User: The target is maleylpyruvate isomerase: MSNAVRLYDFPKSGHAHRVTVFAKLAGIAHETVFVDLAAGEHKTPTFLEMNPNGQVPVLEDGDVFVSDSNAILVYLTRKYAPDWMPGDAVGEAEVQRWLTLAAGEIAFGTAAARLITVFGADRDAAFAAATGAKALEKLERGLEGSDWLVGTRPTIADVAAYSYTAHAPEGNISLDPYPNVRAWIARFEALDGFEPMPATKVGLSA

The starting minibinder is: GFFEFKNEEEVYEAMRKLAEAFRDEPLFRELLDDEDIAMYFAESLEEKGSDEEALRRFFKRMFPRRPGLFEKFVEVLR

Predicted starting complex, target first:
Amino acid sequence: MSNAVRLYDFPKSGHAHRVTVFAKLAGIAHETVFVDLAAGEHKTPTFLEMNPNGQVPVLEDGDVFVSDSNAILVYLTRKYAPDWMPGDAVGEAEVQRWLTLAAGEIAFGTAAARLITVFGADRDAAFAAATGAKALEKLERGLEGSDWLVGTRPTIADVAAYSYTAHAPEGNISLDPYPNVRAWIARFEALDGFEPMPATKVGLSA
Amino acid sequence: GFFEFKNEEEVYEAMRKLAEAFRDEPLFRELLDDEDIAMYFAESLEEKGSDEEALRRFFKRMFPRRPGLFEKFVEVLR
């Protein structure tokens, strides 16, 4: 009973979905602890001991705390789901390259474009669209002749890249030019244990 | 109820109206630039919107140094 990890989070963001969907896909026992952002729980001394940056998500596993959604994927995979990371140096480096894309061009591209259309965020729409297109072009090329981003099995690279790529049309970024990406999305969504991130009826998905 | 949202799309439409109306409000711009906080705010509007007192308390917690922001919010969405 004491072997479940805890995820301190605000569920419904793509960053939270990234971690929770992975835990379900990999069969990792977990519970989500809601952080009351309005009450400032993320800025209390207790929370700042878990993550000095005062941000969710944070994973707790015994006396270990890990912040950042991609870092959490690495921790969970290394400790509880080693099949979701290649065992060799080249494969591990390839996974890291895709995690970098997820934190870079996906976050500032397709994810940022979605923030604009869903919430009216004051971001540069032209920059987000151009950055998102570069991310999608790299994903499309990386999936040429392959079912997954790295190797022959799903890895945390696929987990990290999925949510804001699949929901790109909500940010007015079409997936029509990217047949490999669309096929990959369908394959990822067919994995046993998959749960979707809630879609919004905005942008091209309206 | 005070504000009745039939679905999530109506809540997101309200968020976009607020984004435009409060474009000169730095705290609100920062809120929208963080997906987790923006989604939490949207969920709170949906949950508390029919109860004026609950929504007013929520605004006071979110924007403690901006008395009167709730009234401006109501004017924008009315």

All structures and binding effects here come from computed models of the complex, not from measurements.

What happens on mutating binder isoleucine 37 to leucine, phenylalanine 58 to leucine and arginine 61 to lysine?

Model: A large predicted gain makes this variant the parent sequence. In helix 3, binder Leu37 rests against target Leu37 and Ala38, where isoleucine only grazed the former. In helix 4, position 58 gives up its contact with target Ala38, while Lys61 picks one up and keeps the salt bridge to target Asp36. No single mutation can be credited.

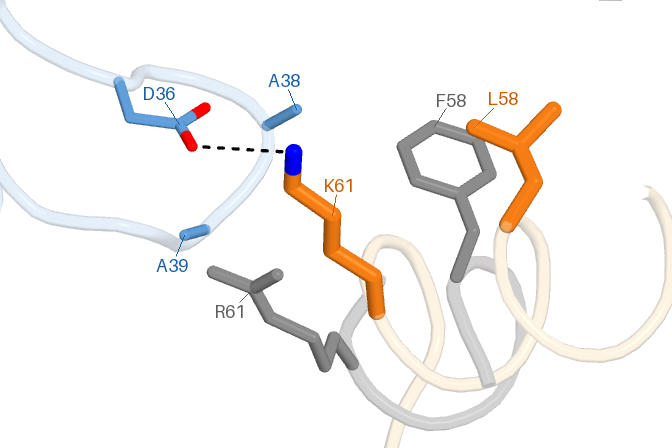
Arginine 61 to lysine and phenylalanine 58 to leucine, old side chains gray and new orange, with target Asp36, Ala38 and Ala39 in blue. Each close-up shows one of several predicted models, with close polar atoms joined by dashes; the text goes by what most predictions agree on, which may be fewer bonds.

User: What about glutamate 35 to leucine?

Model: It ranks far worse. In helix 3, Glu35 forms a salt bridge with target Arg114 and hydrogen bonds with target Tyr164 and the Gly14 backbone. Leucine can make none of these, which probably explains why the variant has no reliable docking position.

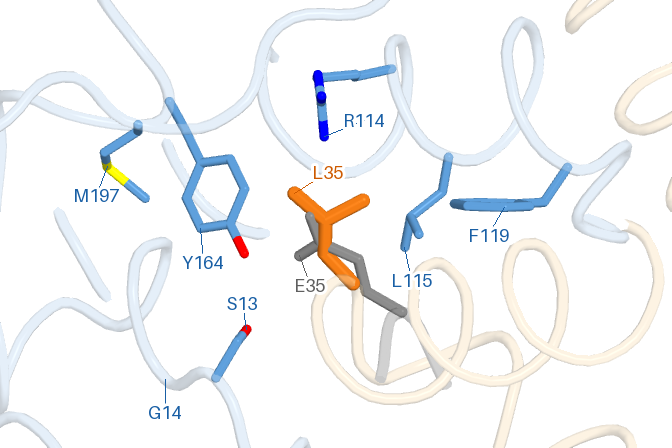
Glutamate 35 to leucine, near target Gly14, Arg114 and Tyr164.

User: And methionine 15 to tyrosine, aspartate 36 to serine and lysine 61 to tyrosine?

Model: The predicted loss is large. In the parent sequence, Met15 touches target Phe119, binder Asp36 hydrogen bonds to target Ser13, and Lys61 pairs with target Asp36. The variant cannot be placed with confidence, so its contacts and the responsible mutation are unclear.

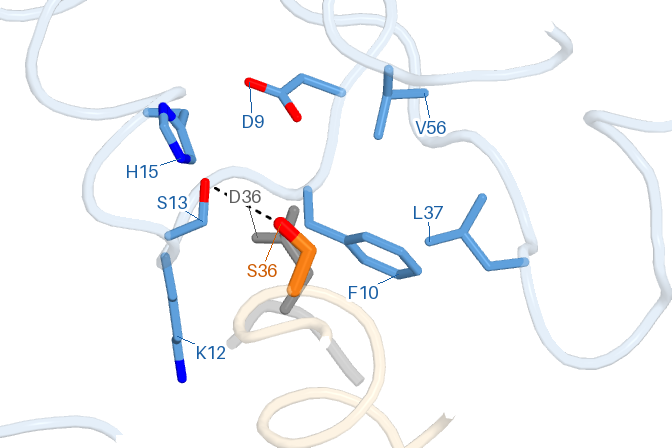
Aspartate 36 to serine, near target Phe10, Lys12 and Ser13.

User: How about leucine 37 to tryptophan, alanine 42 to isoleucine and lysine 61 to tryptophan?

Model: This is far inferior by the score. Binder Leu37 and Lys61 both lie against target Ala38, while Ala42 skims target Phe119. Bulky rings may crowd the Ala38 patch, and tryptophan cannot form a salt bridge, but no dependable pose emerges to support either explanation.

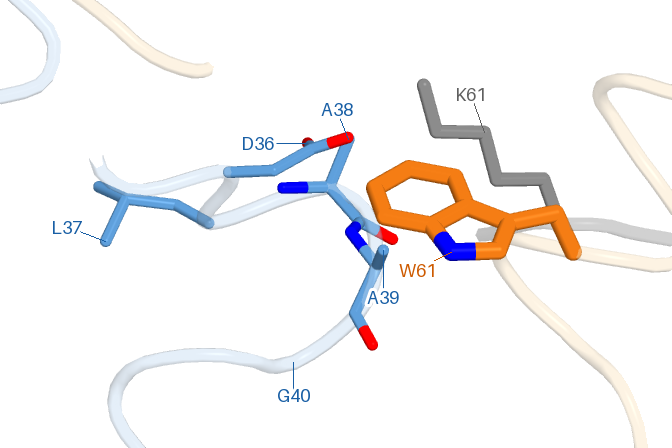
Lysine 61 to tryptophan, overlaid on the parent sequence's pose beside target Asp36, Ala38 and Ala39.

User: What does aspartate 36 to isoleucine do?

Model: It is predicted to bind much more weakly. Binder Asp36, in helix 3, hydrogen bonds to target Ser13 and the Lys12 backbone. Isoleucine offers only nonpolar contact with target Phe10 and Val56, apparently a poor exchange beside this partly polar loop.

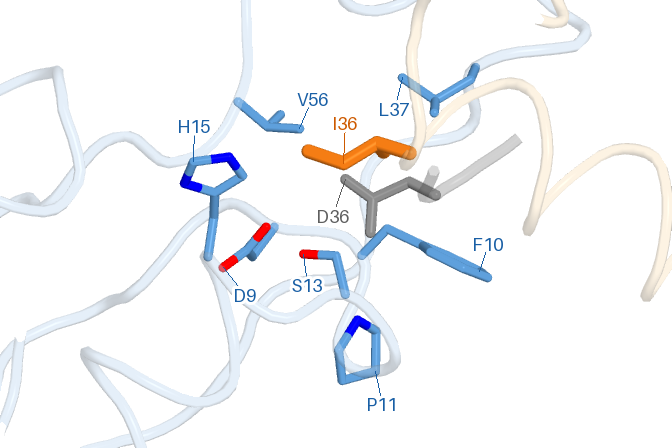
Aspartate 36 to isoleucine, near target Phe10, Ser13 and Val56.

User: And glutamate 8 to arginine, alanine 42 to leucine and lysine 61 to arginine?

Model: Together they rank far worse. Arg8 loses the hydrogen bond that Glu8 makes from helix 1 to the backbone of target Lys201, perhaps through charge repulsion. Leu42 reaches target Phe119, but binder Tyr12 loses that ring. Arg61 keeps the salt bridge without touching target Ala38 or Ala39. Any of these could contribute.

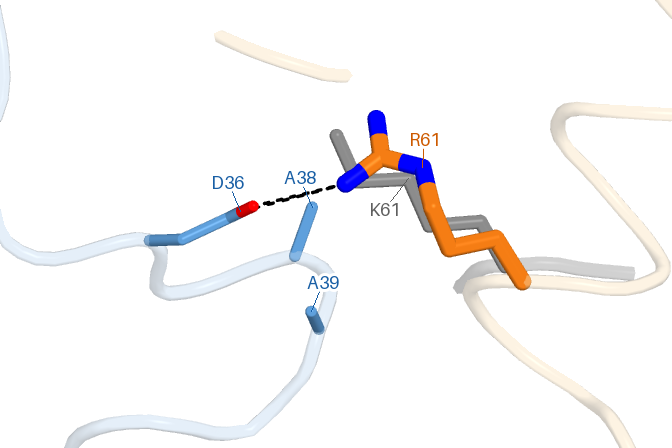
Lysine 61 to arginine, near target Asp36, Ala38 and Ala39.

User: What about glutamate 46 to leucine?

Model: It ranks better and becomes the parent sequence. Neither side chain at this helix 3 position contacts the target consistently. Elsewhere, the hydrogen bond to target Lys201 passes from binder Glu8 to Glu9, but the contacts do not clearly explain the gain.

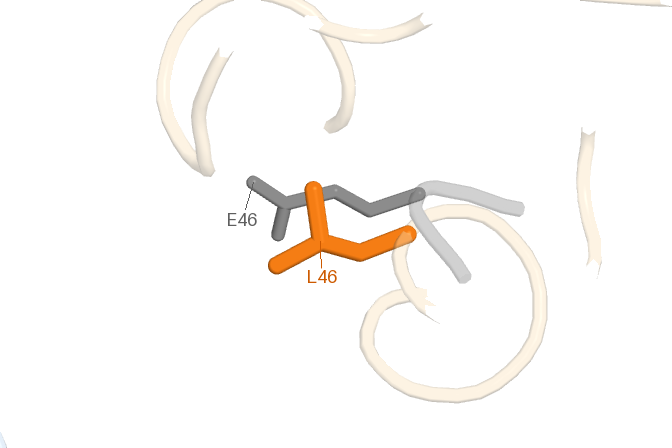
Glutamate 46 to leucine, with no target residue near enough to show.

User: And arginine 16 to glutamate?

Model: That brings a large predicted loss. From helix 1, Arg16 hydrogen bonds to the backbone of target Thr117 and Val118 and leans on Phe119. Glutamate cannot donate to backbone carbonyls, which likely explains why it holds no lasting contact.

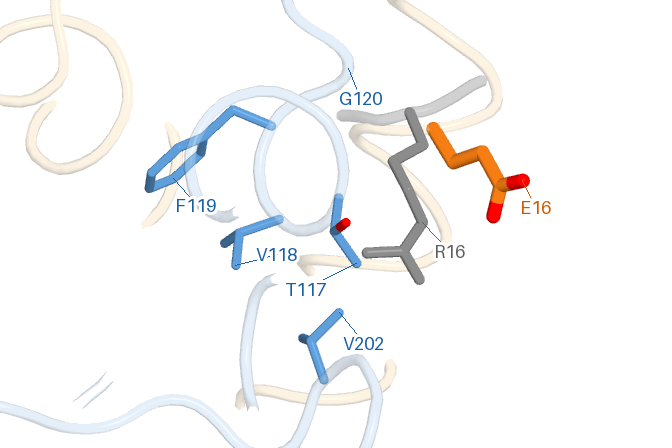
Arginine 16 to glutamate, near target Thr117, Val118 and Phe119.

User: How does aspartate 36 to histidine fare?

Model: It ranks about level, so the parent sequence stays. Histidine preserves the hydrogen bond to target Ser13, adds one to the target's Phe10 backbone and touches its Lys12 and Val56. A larger polar residue seems to fit, though extra contacts bring no clear advantage.

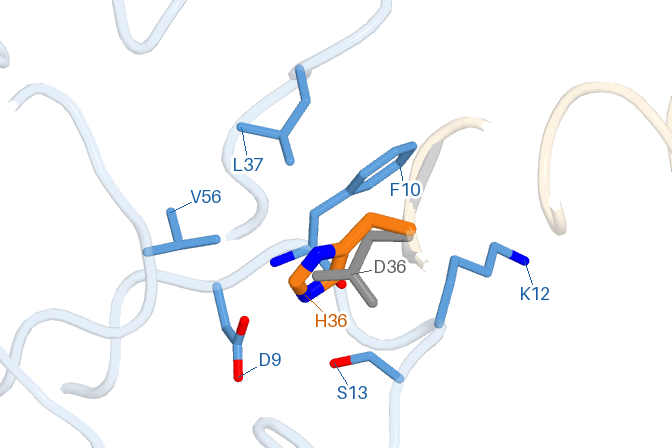
Aspartate 36 to histidine, near target Phe10, Lys12, Ser13 and Val56.

User: What about glutamate 13 to alanine, phenylalanine 22 to leucine, aspartate 33 to glutamine and aspartate 36 to glycine?

Model: This variant is superior by the score and becomes the parent sequence. In helix 2, Gln33 trades a salt bridge with target Arg123 for hydrogen bonds to that residue and the target's Asp122 backbone. Gly36 gives up the bond to target Ser13, while neighboring binder Leu37 gains contact with target Phe10 and Ala38. Positions 13 and 22, in helix 1, remain off the interface. The individual effects cannot be separated.

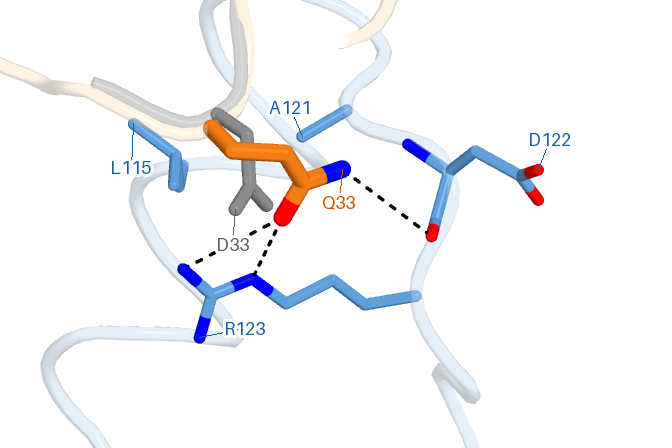
Aspartate 33 to glutamine, near target Asp122 and Arg123.

User: And alanine 19 to valine?

Model: Predicted binding is much weaker. Ala19, in helix 1, sits against target Gly120, whereas valine only brushes it. Binder Arg29 and Gln33 also lose their bonds to target Asp122, suggesting that the extra bulk pushes this loop away.

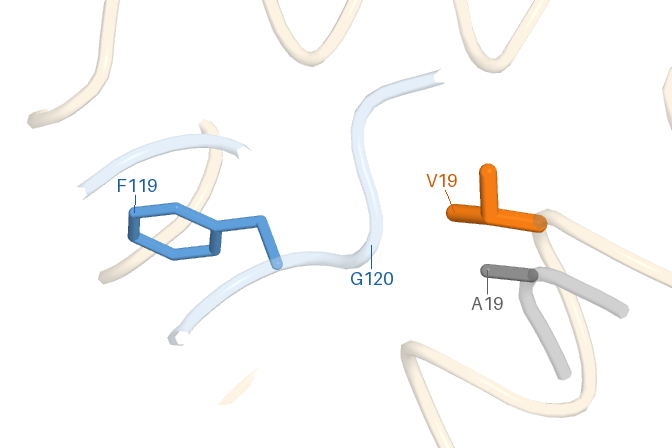
Alanine 19 to valine, near target Phe119 and Gly120.

User: What comes of glutamate 35 to aspartate, tyrosine 40 to asparagine and alanine 42 to glutamate?

Model: These helix 3 mutations rank worse. Asp35 retains glutamate's polar bonds but no longer reaches target Leu115. Asn40 replaces tyrosine's packing against target Ala38 with hydrogen bonds to the target backbone there, and Glu42, like alanine, hardly meets target Phe119. Binder Leu37 also loses contacts, so reduced packing may be the cost.

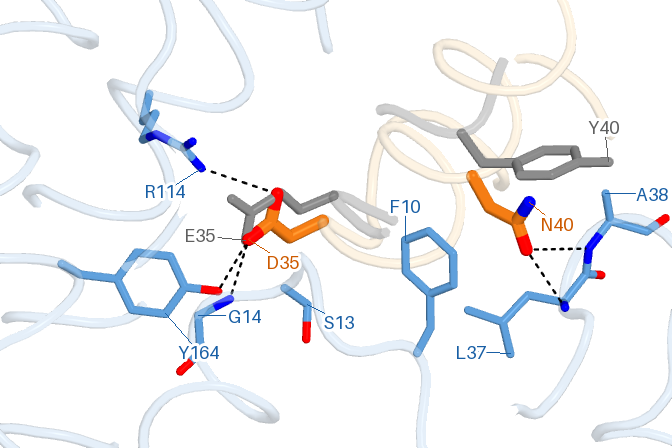
Glutamate 35 to aspartate and tyrosine 40 to asparagine, with target Phe10, Ala38, Arg114 and Tyr164.

User: And lysine 61 to methionine?

Model: The result is a predicted loss. Methionine still touches target Ala38, but loses target Ala39 and the salt bridge to target Asp36. Positive charge appears useful beside that carboxylate.

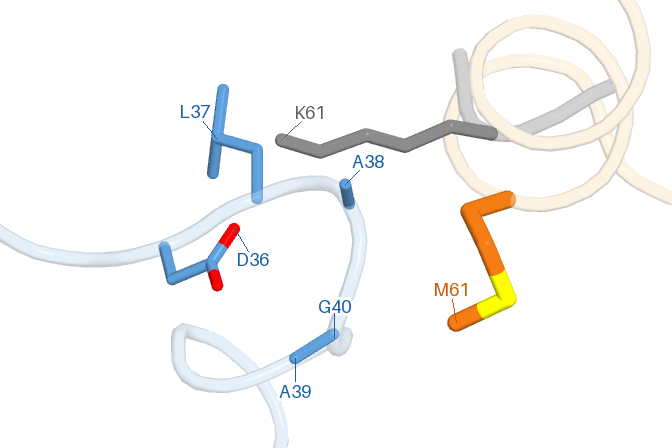
Lysine 61 to methionine, near target Asp36, Ala38 and Ala39.

User: How about glutamine 33 to aspartate, glycine 36 to glutamate and methionine 39 to glutamate?

Model: By the score, the variant is far inferior. Asp33 regains the salt bridge to target Arg123 but drops the bond to target Asp122. Glu36 hydrogen bonds to target Ser13, while Glu39 keeps methionine's contact with target Phe119 and loses target Lys12. Clustering acids around binder Glu35, which loses its bond to target Gly14, may be unfavorable.

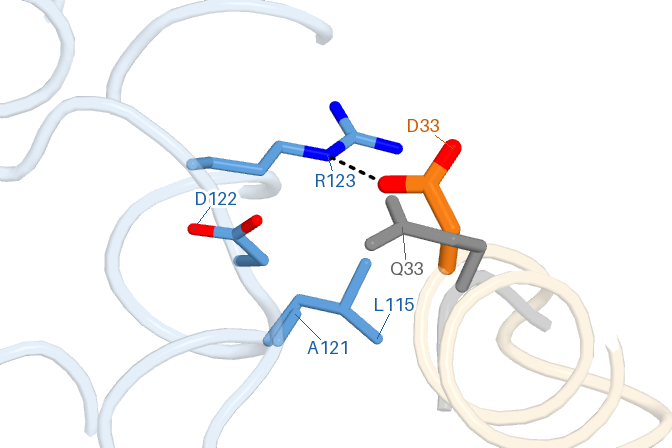
Glutamine 33 to aspartate, near target Asp122 and Arg123.

User: What about glycine 36 to isoleucine?

Model: It ranks worse. Isoleucine meets target Phe10, Ser13 and Val56, where glycine makes little contact. However, binder Leu37 loses target Phe10 and Ala38, and binder Lys61 loses its salt bridge. The branched side chain may disturb how the binder seats.

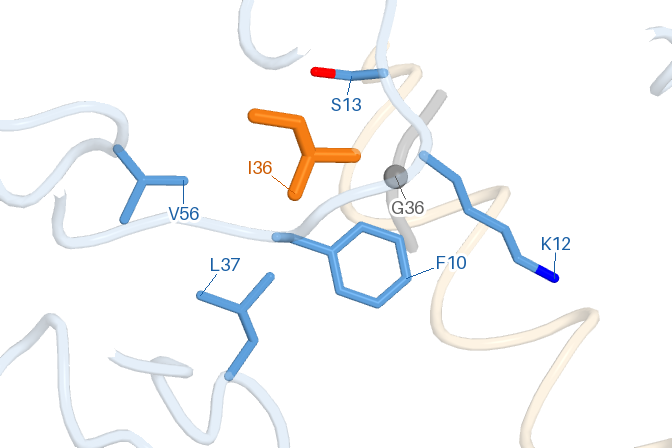
Glycine 36 to isoleucine, near target Phe10, Ser13 and Val56.

User: Which design ranks best overall?

Model: It is the variant carrying Ala13, Leu22, Gln33, Gly36, Leu37, Leu46, Leu58 and Lys61. It ranks far better than the start and has a confidently predicted interface.

Its sequence is: GFFEFKNEEEVYAAMRKLAEALRDEPLFRELLQDEGLAMYFAESLLEKGSDEEALRRLFKKMFPRRPGLFEKFVEVLR

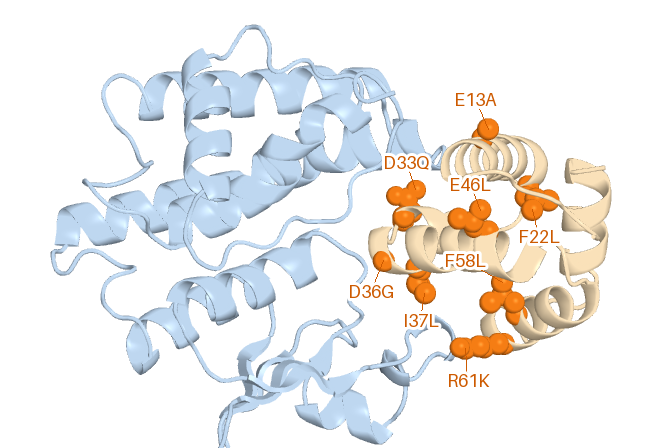
The final complex, with the target pale blue, the binder pale orange and the mutated side chains as orange spheres.

User: What does this target want from a binder?

Model: The predictions favor glutamate at binder position 35, facing target Arg114 and Tyr164; arginine at 16, bonding to the target's Thr117 and Val118 backbone; and lysine at 61, beside target Asp36. Position 19 is best kept small against target Gly120. Single mutations support each preference.

With less direct support, they favor binder Tyr12, Met15, Ala38 and Met39 around target Phe119, binder Leu37 and Tyr40 over target Phe10 and Ala38, and polar Arg29 and Gln33 along target Asp122 and Arg123.

Binder position 36 accommodates glycine, aspartate or histidine, but isoleucine is disfavored. The predictions also argue against leucine at 35, glutamate at 16, valine at 19 and uncharged residues at 61.